# Side-chain edits in an antibody Fv against a FabZ family dehydratase

Target, a 3-hydroxyacyl-ACP dehydratase FabZ family protein from Acetobacteraceae: MRLETFEMLDRVTERTETRIATACRVPEESPVFEGHFPGYPLLPGVLMVEIMAQTAGWLMVERSGRTRMAVLAKVGEAKLRGQVRPGAALTAVAELIHDGSGYAVLRGELSEGTQKVAEVELTLKTFPFPVPELREAVVRRAEVLGL

Starting Fv: VH: QVQLQESGPGLVKPSETLSLTCTVSGGSVSDYRYIWGWIRQPPGKGLEWIGSIDFVEMTNYNPSLKSRVTISVDTSKNQFSLKMNSMTAADTAVYYCARAKSESIFSPLLSLLTGAEYWGQGTLVTVSS VL: QSALTQPPSVSGAPGQRVAISCTGSSAYIGGGNLVHWYQQLPRTAPKLLIYGNSKRPSGVPDRFSGSQSGTSASLVITGLQPEDEADYFCQSANAFRGIVVFGTGTKVTVL

In silico complex, binder last:
């Protein structure tokens, strides 16, 4: 995981037609921790949501047989239930609630061990890849994640 | 190097529509790594964000301007454009186009957290009868 | 009322240190939203000076530094030079609402 470049996921650990799970480890050091917070570094809530959003996006890409991409269009109700420190081992789960025409609604959860630290409702916009180069980049990233 | 150049009329009459175009050279307006924005600056005043468009043509607009602003992309000309309806004297400003980096292919919305790395030189638009 | 507030002006003699504050609500600073800084020389376009709270783009001297603490960010110029006389703007975003905001701007005068 590299927080400053939004490389949030380390590996996909489980996937079904409607559910995906991923794993990542928060780095011990990052420029992100400089201002959040001096003397007590914490993973910002925005980046906790990004972990769940990327996890949700991968479900939609794989569900389409890598013919469509997904981007985050709306963050619904987000609940930040716990603090996340450098070095934390996190698991994210995204579950499909509704697969619409050109959009999808998913529920994301983020956990450290058995403790849920965040949950969110996500709306993704879905569409065919606009250019082949983007699909190629997504395929290369999928291989890194074990997909 | 990427370069951005604004073009359009320097004078607009009140109630008319402003139409500006930003031509991108040394890069592609359809590059998924970037978000394209419009910013304005009234003479002697600060910067005001107007809106942005990403590689999938998803737009975000300043809420105070949203009702009269449209941002669009023309990939065949490697350009993106600003249309602003119902111009008034308060809209007299230098208009800039700009590019910001996006690192998240799933969350262009969250990529608004990055700074605008490249700016055009700006074009003055005066609203006067 | 501005979402990001800066002092209207600061001044210093050549070689001195000046600091510019940028304060806002937790919706814009301090909740994981990053702060960026722009330098605008007279009659020119803004130039990105600091991004991601504290990072310098290639070509920006190390006498420019940025930091963020709580709901406030700061730009520091050490070894002030005559060419640093410019307007400086902070910028952040509320990523969840898709809203970008600029600070009110600070004129730096070199005495």

The target site combined a strand running from Met69 to Val75, neighbouring helical residues such as Val46, Glu50 and Trp58, and a loop carrying Phe6. Binder residues are prefixed H: (heavy) or L: (light), target residues have no prefix, and numbering is sequential along each chain. All structures and outcomes were computed, and none was confirmed by experiment. Each mutant was compared with the baseline, meaning the best design up to that point.

## The CDR3 loops and their neighbours

H:Pro108Glu was expected to hurt. The proline, in CDR-H3, had rested against Val71, and the mutant could not be placed reliably on the target. Trading a rigid, nonpolar ring for a flexible acid may have loosened the loop and put charge against a hydrophobic residue.

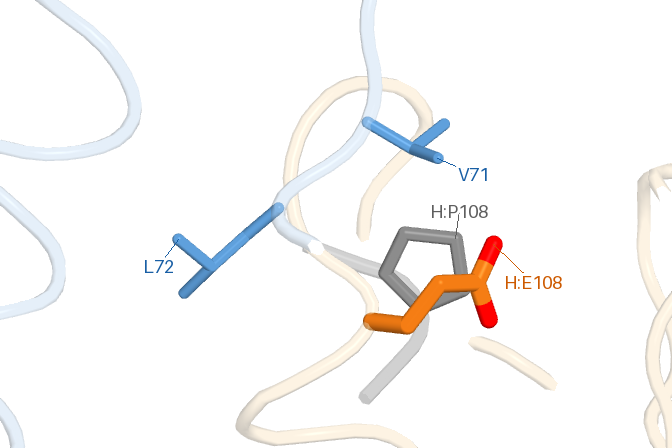
H:Pro108Glu beside Val71 and Leu72, with the old side chain in gray, the new one in orange and target residues in blue. Dashes in these pictures mark polar contacts in a single prediction; a bond that most other predictions lack is treated as absent in the text.

H:Ser107Glu/H:Leu113Val/L:Phe96Met was expected to hurt badly. H:Ser107 had hydrogen-bonded to Glu50 and touched Leu72, H:Leu113 had grazed Phe6 and Val46, and L:Phe96 in CDR-L3 had covered Val46, Val49 and Val75. No dependable binding mode emerged. Repulsion between the new glutamate and Glu50 was a plausible cause, though the edits were not separated.

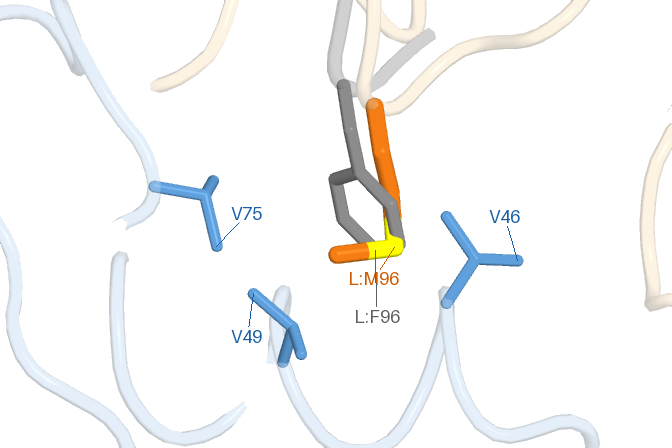
L:Phe96Met with target residues Val46, Val49 and Val75.

For H:Met58Val/H:Phe106His, the prediction was heavy damage. H:Met58 in CDR-H2 had contacted Ala73, while H:Phe106 had lain against Gln54, Gly57, Trp58 and Val61, its backbone hydrogen-bonded to that of Leu72. The mutant's placement was uncertain. A smaller, more polar histidine probably suited that helical surface poorly, and valine may have lacked methionine's reach.

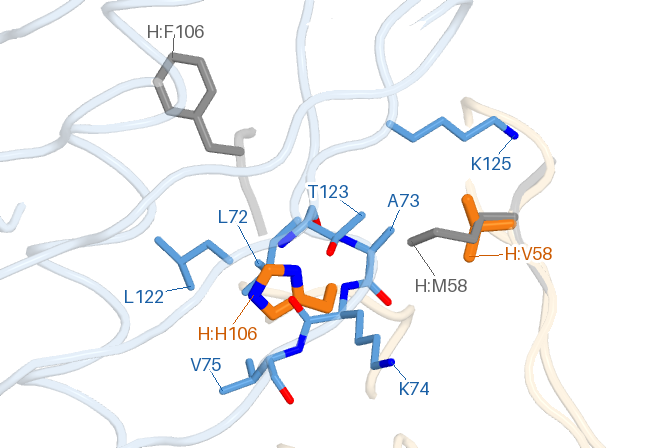
H:Met58Val/H:Phe106His laid onto the earlier design's pose, near target Leu72, Ala73 and Lys125.

H:Val56Met/L:Gly32Ser/L:Phe96Tyr was expected to hurt greatly. H:Val56 had met Phe127, L:Gly32 had brushed His36 and Pro44, and L:Phe96 had occupied the valine patch. A tyrosine hydroxyl could be costly among valines, but with no trustworthy complex to inspect, crowding from the other edits was just as possible.

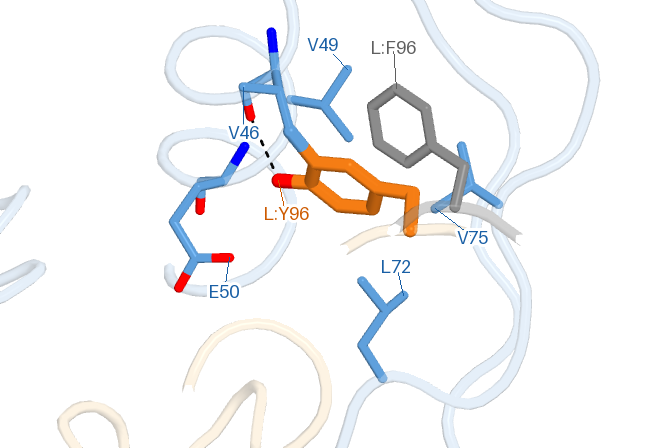
L:Phe96Tyr with target Val46, Val49, Glu50, Leu72 and Val75.

## Around Leu72 and Ala73

H:Leu110Phe/L:Ala95Trp was expected to help, and it became the baseline. H:Leu110 had sat against Glu50 and Leu72, whereas the phenylalanine lay along Leu72 and Ala73. L:Ala95 had made no lasting contact, but tryptophan reached Val46, Val49, Glu50 and Val75. Nearby, H:Ile105 and H:Phe106 picked up Met69, and H:Leu113 settled against Phe6. The larger rings probably filled spare room over a mostly nonpolar surface, although neither could be credited alone.

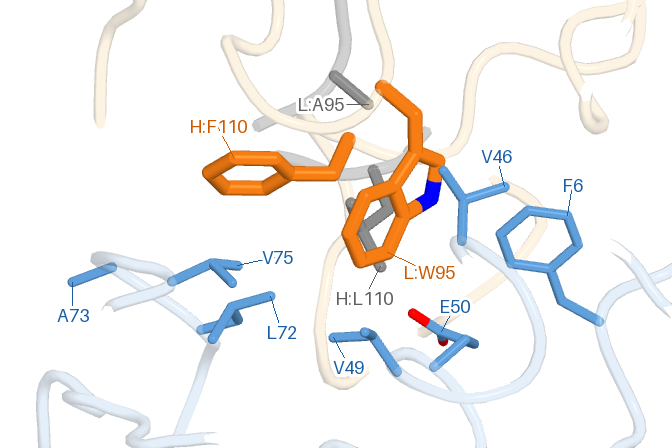
H:Leu110Phe/L:Ala95Trp among target residues including Val46, Glu50, Leu72 and Ala73.

H:Leu109Arg was predicted to help and was carried forward too. The leucine had no steady partner on the target, while arginine hydrogen-bonded to the backbone of Ala73. In the light chain, L:Leu34 gained contact with Val32 and L:Asn53 a hydrogen bond to Glu34. A long hydrogen-bond donor apparently made use of strand backbone that a leucine side chain could not bond to.

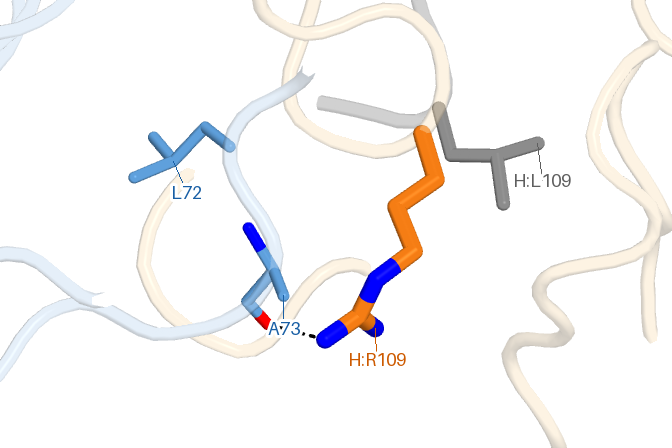
H:Leu109Arg next to target Leu72 and Ala73.

## The heavy chain from Phe6 to Lys125

H:Glu103Phe/H:Phe110Gln was expected to hurt severely. H:Glu103 had contacted Thr5 and Phe6, and its replacement kept only Thr5. Glutamine at H:110 left Leu72 and Ala73 for Phe6 and Glu50. Other contacts were reshuffled, with H:Phe55 trading Phe127 for Met69 and H:Phe106 losing Met69. Removing the ring from the strand could have been costly, as could losing the glutamate's fit against the loop.

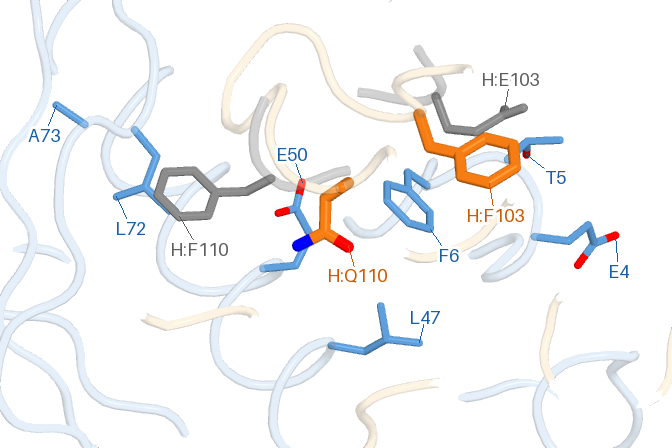
H:Glu103Phe/H:Phe110Gln with target Thr5, Phe6, Glu50, Leu72 and Ala73.

H:Met58Glu/H:Ala100Gly/H:Glu103Asp came with a large predicted penalty. H:Met58 had leaned on Ala73 and Lys125, and the glutamate formed a salt bridge with Lys125. Neither residue at H:100 held a stable target contact. Aspartate at H:103 lost Phe6 and only skimmed Thr5. In addition, H:Ile105 and H:Phe106 came off Met69, and H:Phe110 off Ala73. Looser CDR-H3 packing seemed to outweigh whatever the new charge pair offered.

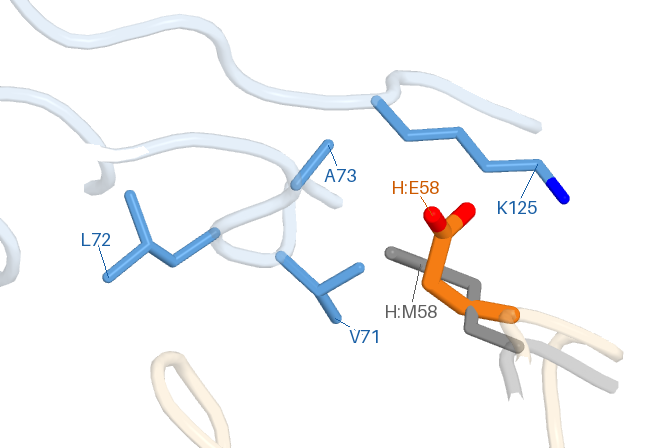
H:Met58Glu with target Val71, Leu72, Ala73 and Lys125.

H:Tyr32Phe/H:Phe106Met/L:Gly30Ala was expected to hurt a great deal. The ring at H:32 stayed on Leu134, and L:30 remained marginal near Gly35. Methionine at H:106, however, kept only Trp58, giving up Gln54, Gly57, Val61, Met69 and the backbone bond to Leu72. H:Ile105 also lost Met69, and H:Ser107 lost Leu72. This suggested that the H:106 ring braced the loop, though that edit was not tested alone.

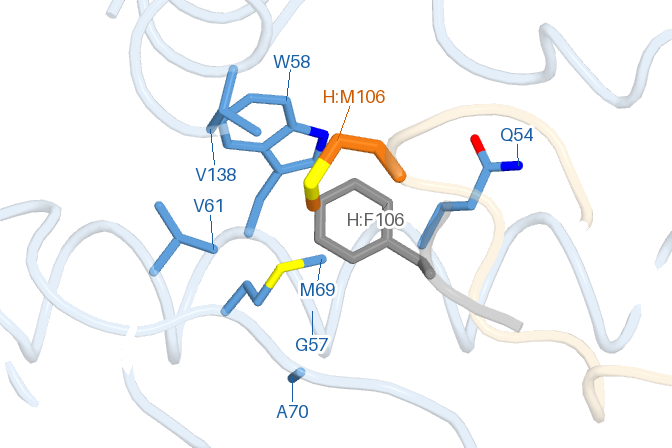
H:Phe106Met with target Gln54, Gly57, Trp58, Val61 and Met69.

H:Glu103Asp by itself was expected to hurt. With the same charge but one methylene fewer, it made only glancing contact with Thr5 and Phe6. H:Arg109 lost its bond to Ala73, H:Phe110 lost Leu72 and H:Phe106 lost Met69, although H:Ile105 gained Leu134 and H:Leu113 gained Thr5. Reach therefore appeared to matter here, and this edit may have explained part of the larger loss in the triple mutant containing it.

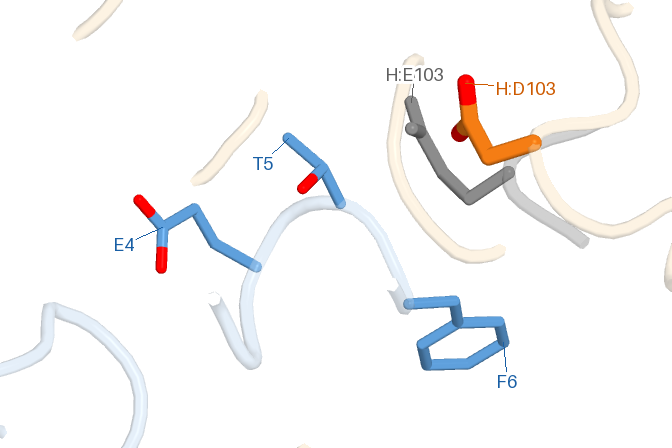
H:Glu103Asp beside target Glu4, Thr5 and Phe6.

H:Asp54Asn/H:Met58Glu/H:Ala100Gly was expected to help, and all three edits entered the baseline. H:Glu58 again replaced methionine's packing with a salt bridge to Lys125, while H:54 and H:100 had no persistent target contact before or after. H:Tyr32 added Glu133, H:Arg109 added Leu72 and H:Phe110 added Phe6, whereas H:Phe55 let go of Phe127, Pro130 and Leu134.

This mutant differed from H:Met58Glu/H:Ala100Gly/H:Glu103Asp in keeping H:Glu103 and neutralizing H:Asp54. Removing an acid from the same loop as H:Glu58 might have favored the salt bridge, but the contacts did not establish that.

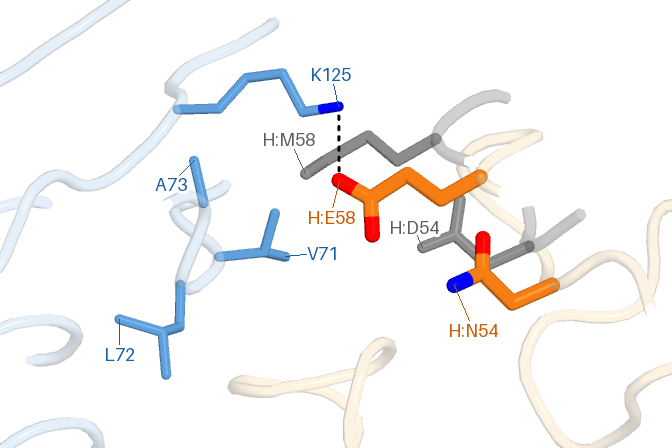
H:Asp54Asn/H:Met58Glu with target Val71, Leu72, Ala73 and Lys125.

## The CDR1 loops and the middle of CDR-H3

H:Tyr32Met was predicted to hurt sharply. The CDR-H1 tyrosine had lain on Glu133 and Leu134, and without it the Fv found no convincing position. Since phenylalanine had earlier preserved the Leu134 contact, the flat ring was probably what a flexible methionine failed to replace.

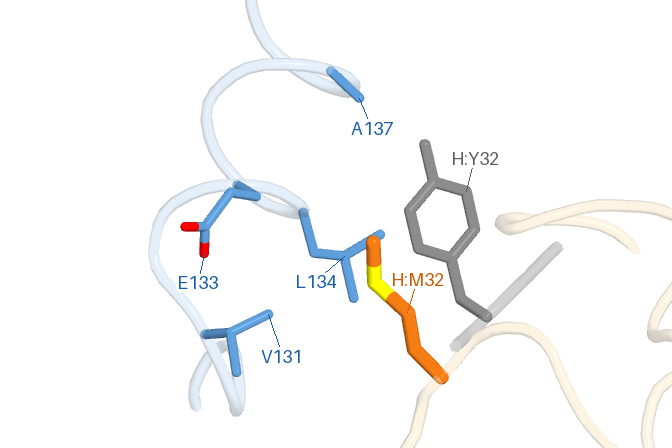
H:Tyr32Met near target Val131, Glu133, Leu134 and Ala137.

With H:Glu103Phe/H:Arg109Leu, binding was expected to suffer badly. The glutamate had touched Phe6, and the arginine had lain on Leu72 while bonding to the Ala73 backbone. The new complex was too uncertain to read. Leucine could not supply that side-chain hydrogen bond, and H:Glu103Phe had already appeared in a poor mutant, so both may have contributed.

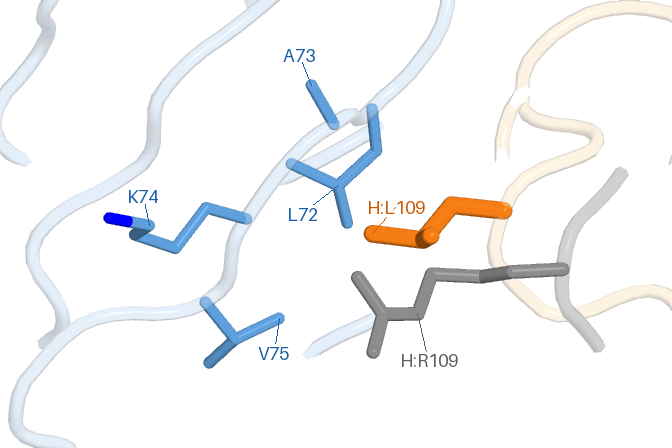
H:Arg109Leu alongside target Leu72, Ala73, Lys74 and Val75.

H:Phe106Ser/L:Gly31Ser was expected to hurt severely. H:Phe106 had engaged Gln54, Gly57, Trp58, Met69 and the Leu72 backbone, while L:Gly31 had only brushed His36 and Pro44. No reliable arrangement was obtained. Shrinking the ring to a small polar group was the likelier cause, though the light-chain glycine may also have mattered for loop shape.

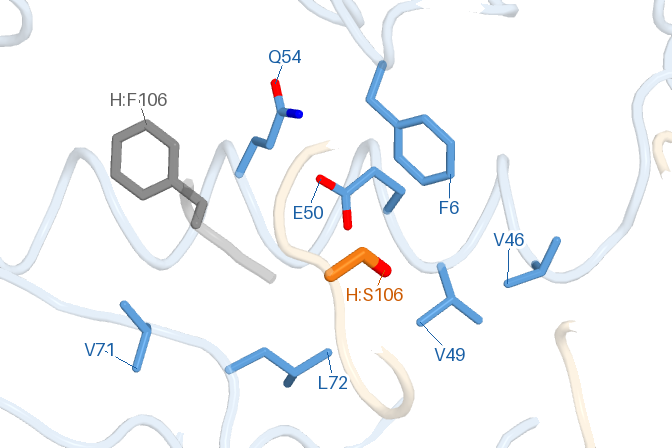
H:Phe106Ser laid onto the earlier design's pose, with target residues including Glu50, Gln54 and Leu72.

## The whole interface

The best design carried H:Asp54Asn/H:Met58Glu/H:Ala100Gly/H:Leu109Arg/H:Leu110Phe/L:Ala95Trp and was predicted to be far better than the starting Fv.

Its sequence: VH: QVQLQESGPGLVKPSETLSLTCTVSGGSVSDYRYIWGWIRQPPGKGLEWIGSINFVEETNYNPSLKSRVTISVDTSKNQFSLKMNSMTAADTAVYYCARGKSESIFSPRFSLLTGAEYWGQGTLVTVSS VL: QSALTQPPSVSGAPGQRVAISCTGSSAYIGGGNLVHWYQQLPRTAPKLLIYGNSKRPSGVPDRFSGSQSGTSASLVITGLQPEDEADYFCQSANWFRGIVVFGTGTKVTVL

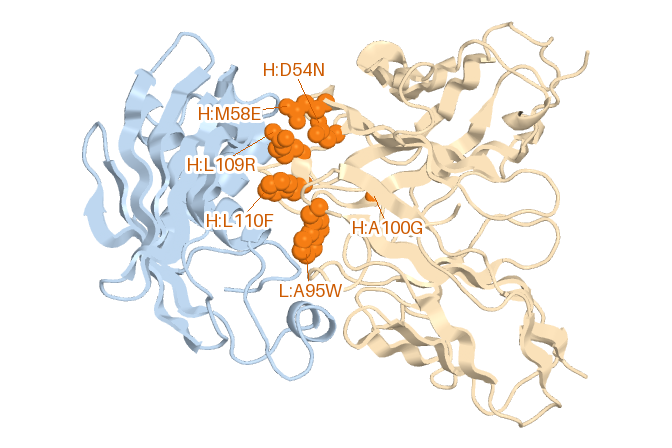
The final complex, with the target in pale blue, the binder in pale orange and side chains that differ from the start as orange spheres.

The predictions favored an interface carried by CDR-H3, with aromatic side chains over the target's nonpolar patches: H:Phe106 at Trp58 and Met69, H:Phe110 at Phe6, Val46 and Leu72, and L:Trp95, which ended up against Phe6, Val46 and Leu47. Further out, they favored H:Tyr32 on Glu133 and Leu134.

The preferred polar residues were small hydroxyls at H:104 and H:107 for Glu50, arginine at H:109 for the Ala73 backbone, and a full-length glutamate at H:103 beside Phe6. Glutamate at H:58 paired with Lys125, but was favored only in the design that also had H:Asn54, H:Gly100 and H:Glu103.

Single edits argued against shortening H:Glu103, putting an acid in place of H:Pro108, or exchanging the H:Tyr32 ring for a flexible chain. Combined edits suggested, less directly, avoiding smaller or more polar residues at H:106 and H:110, replacements for L:Phe96, and negative charge facing Glu50.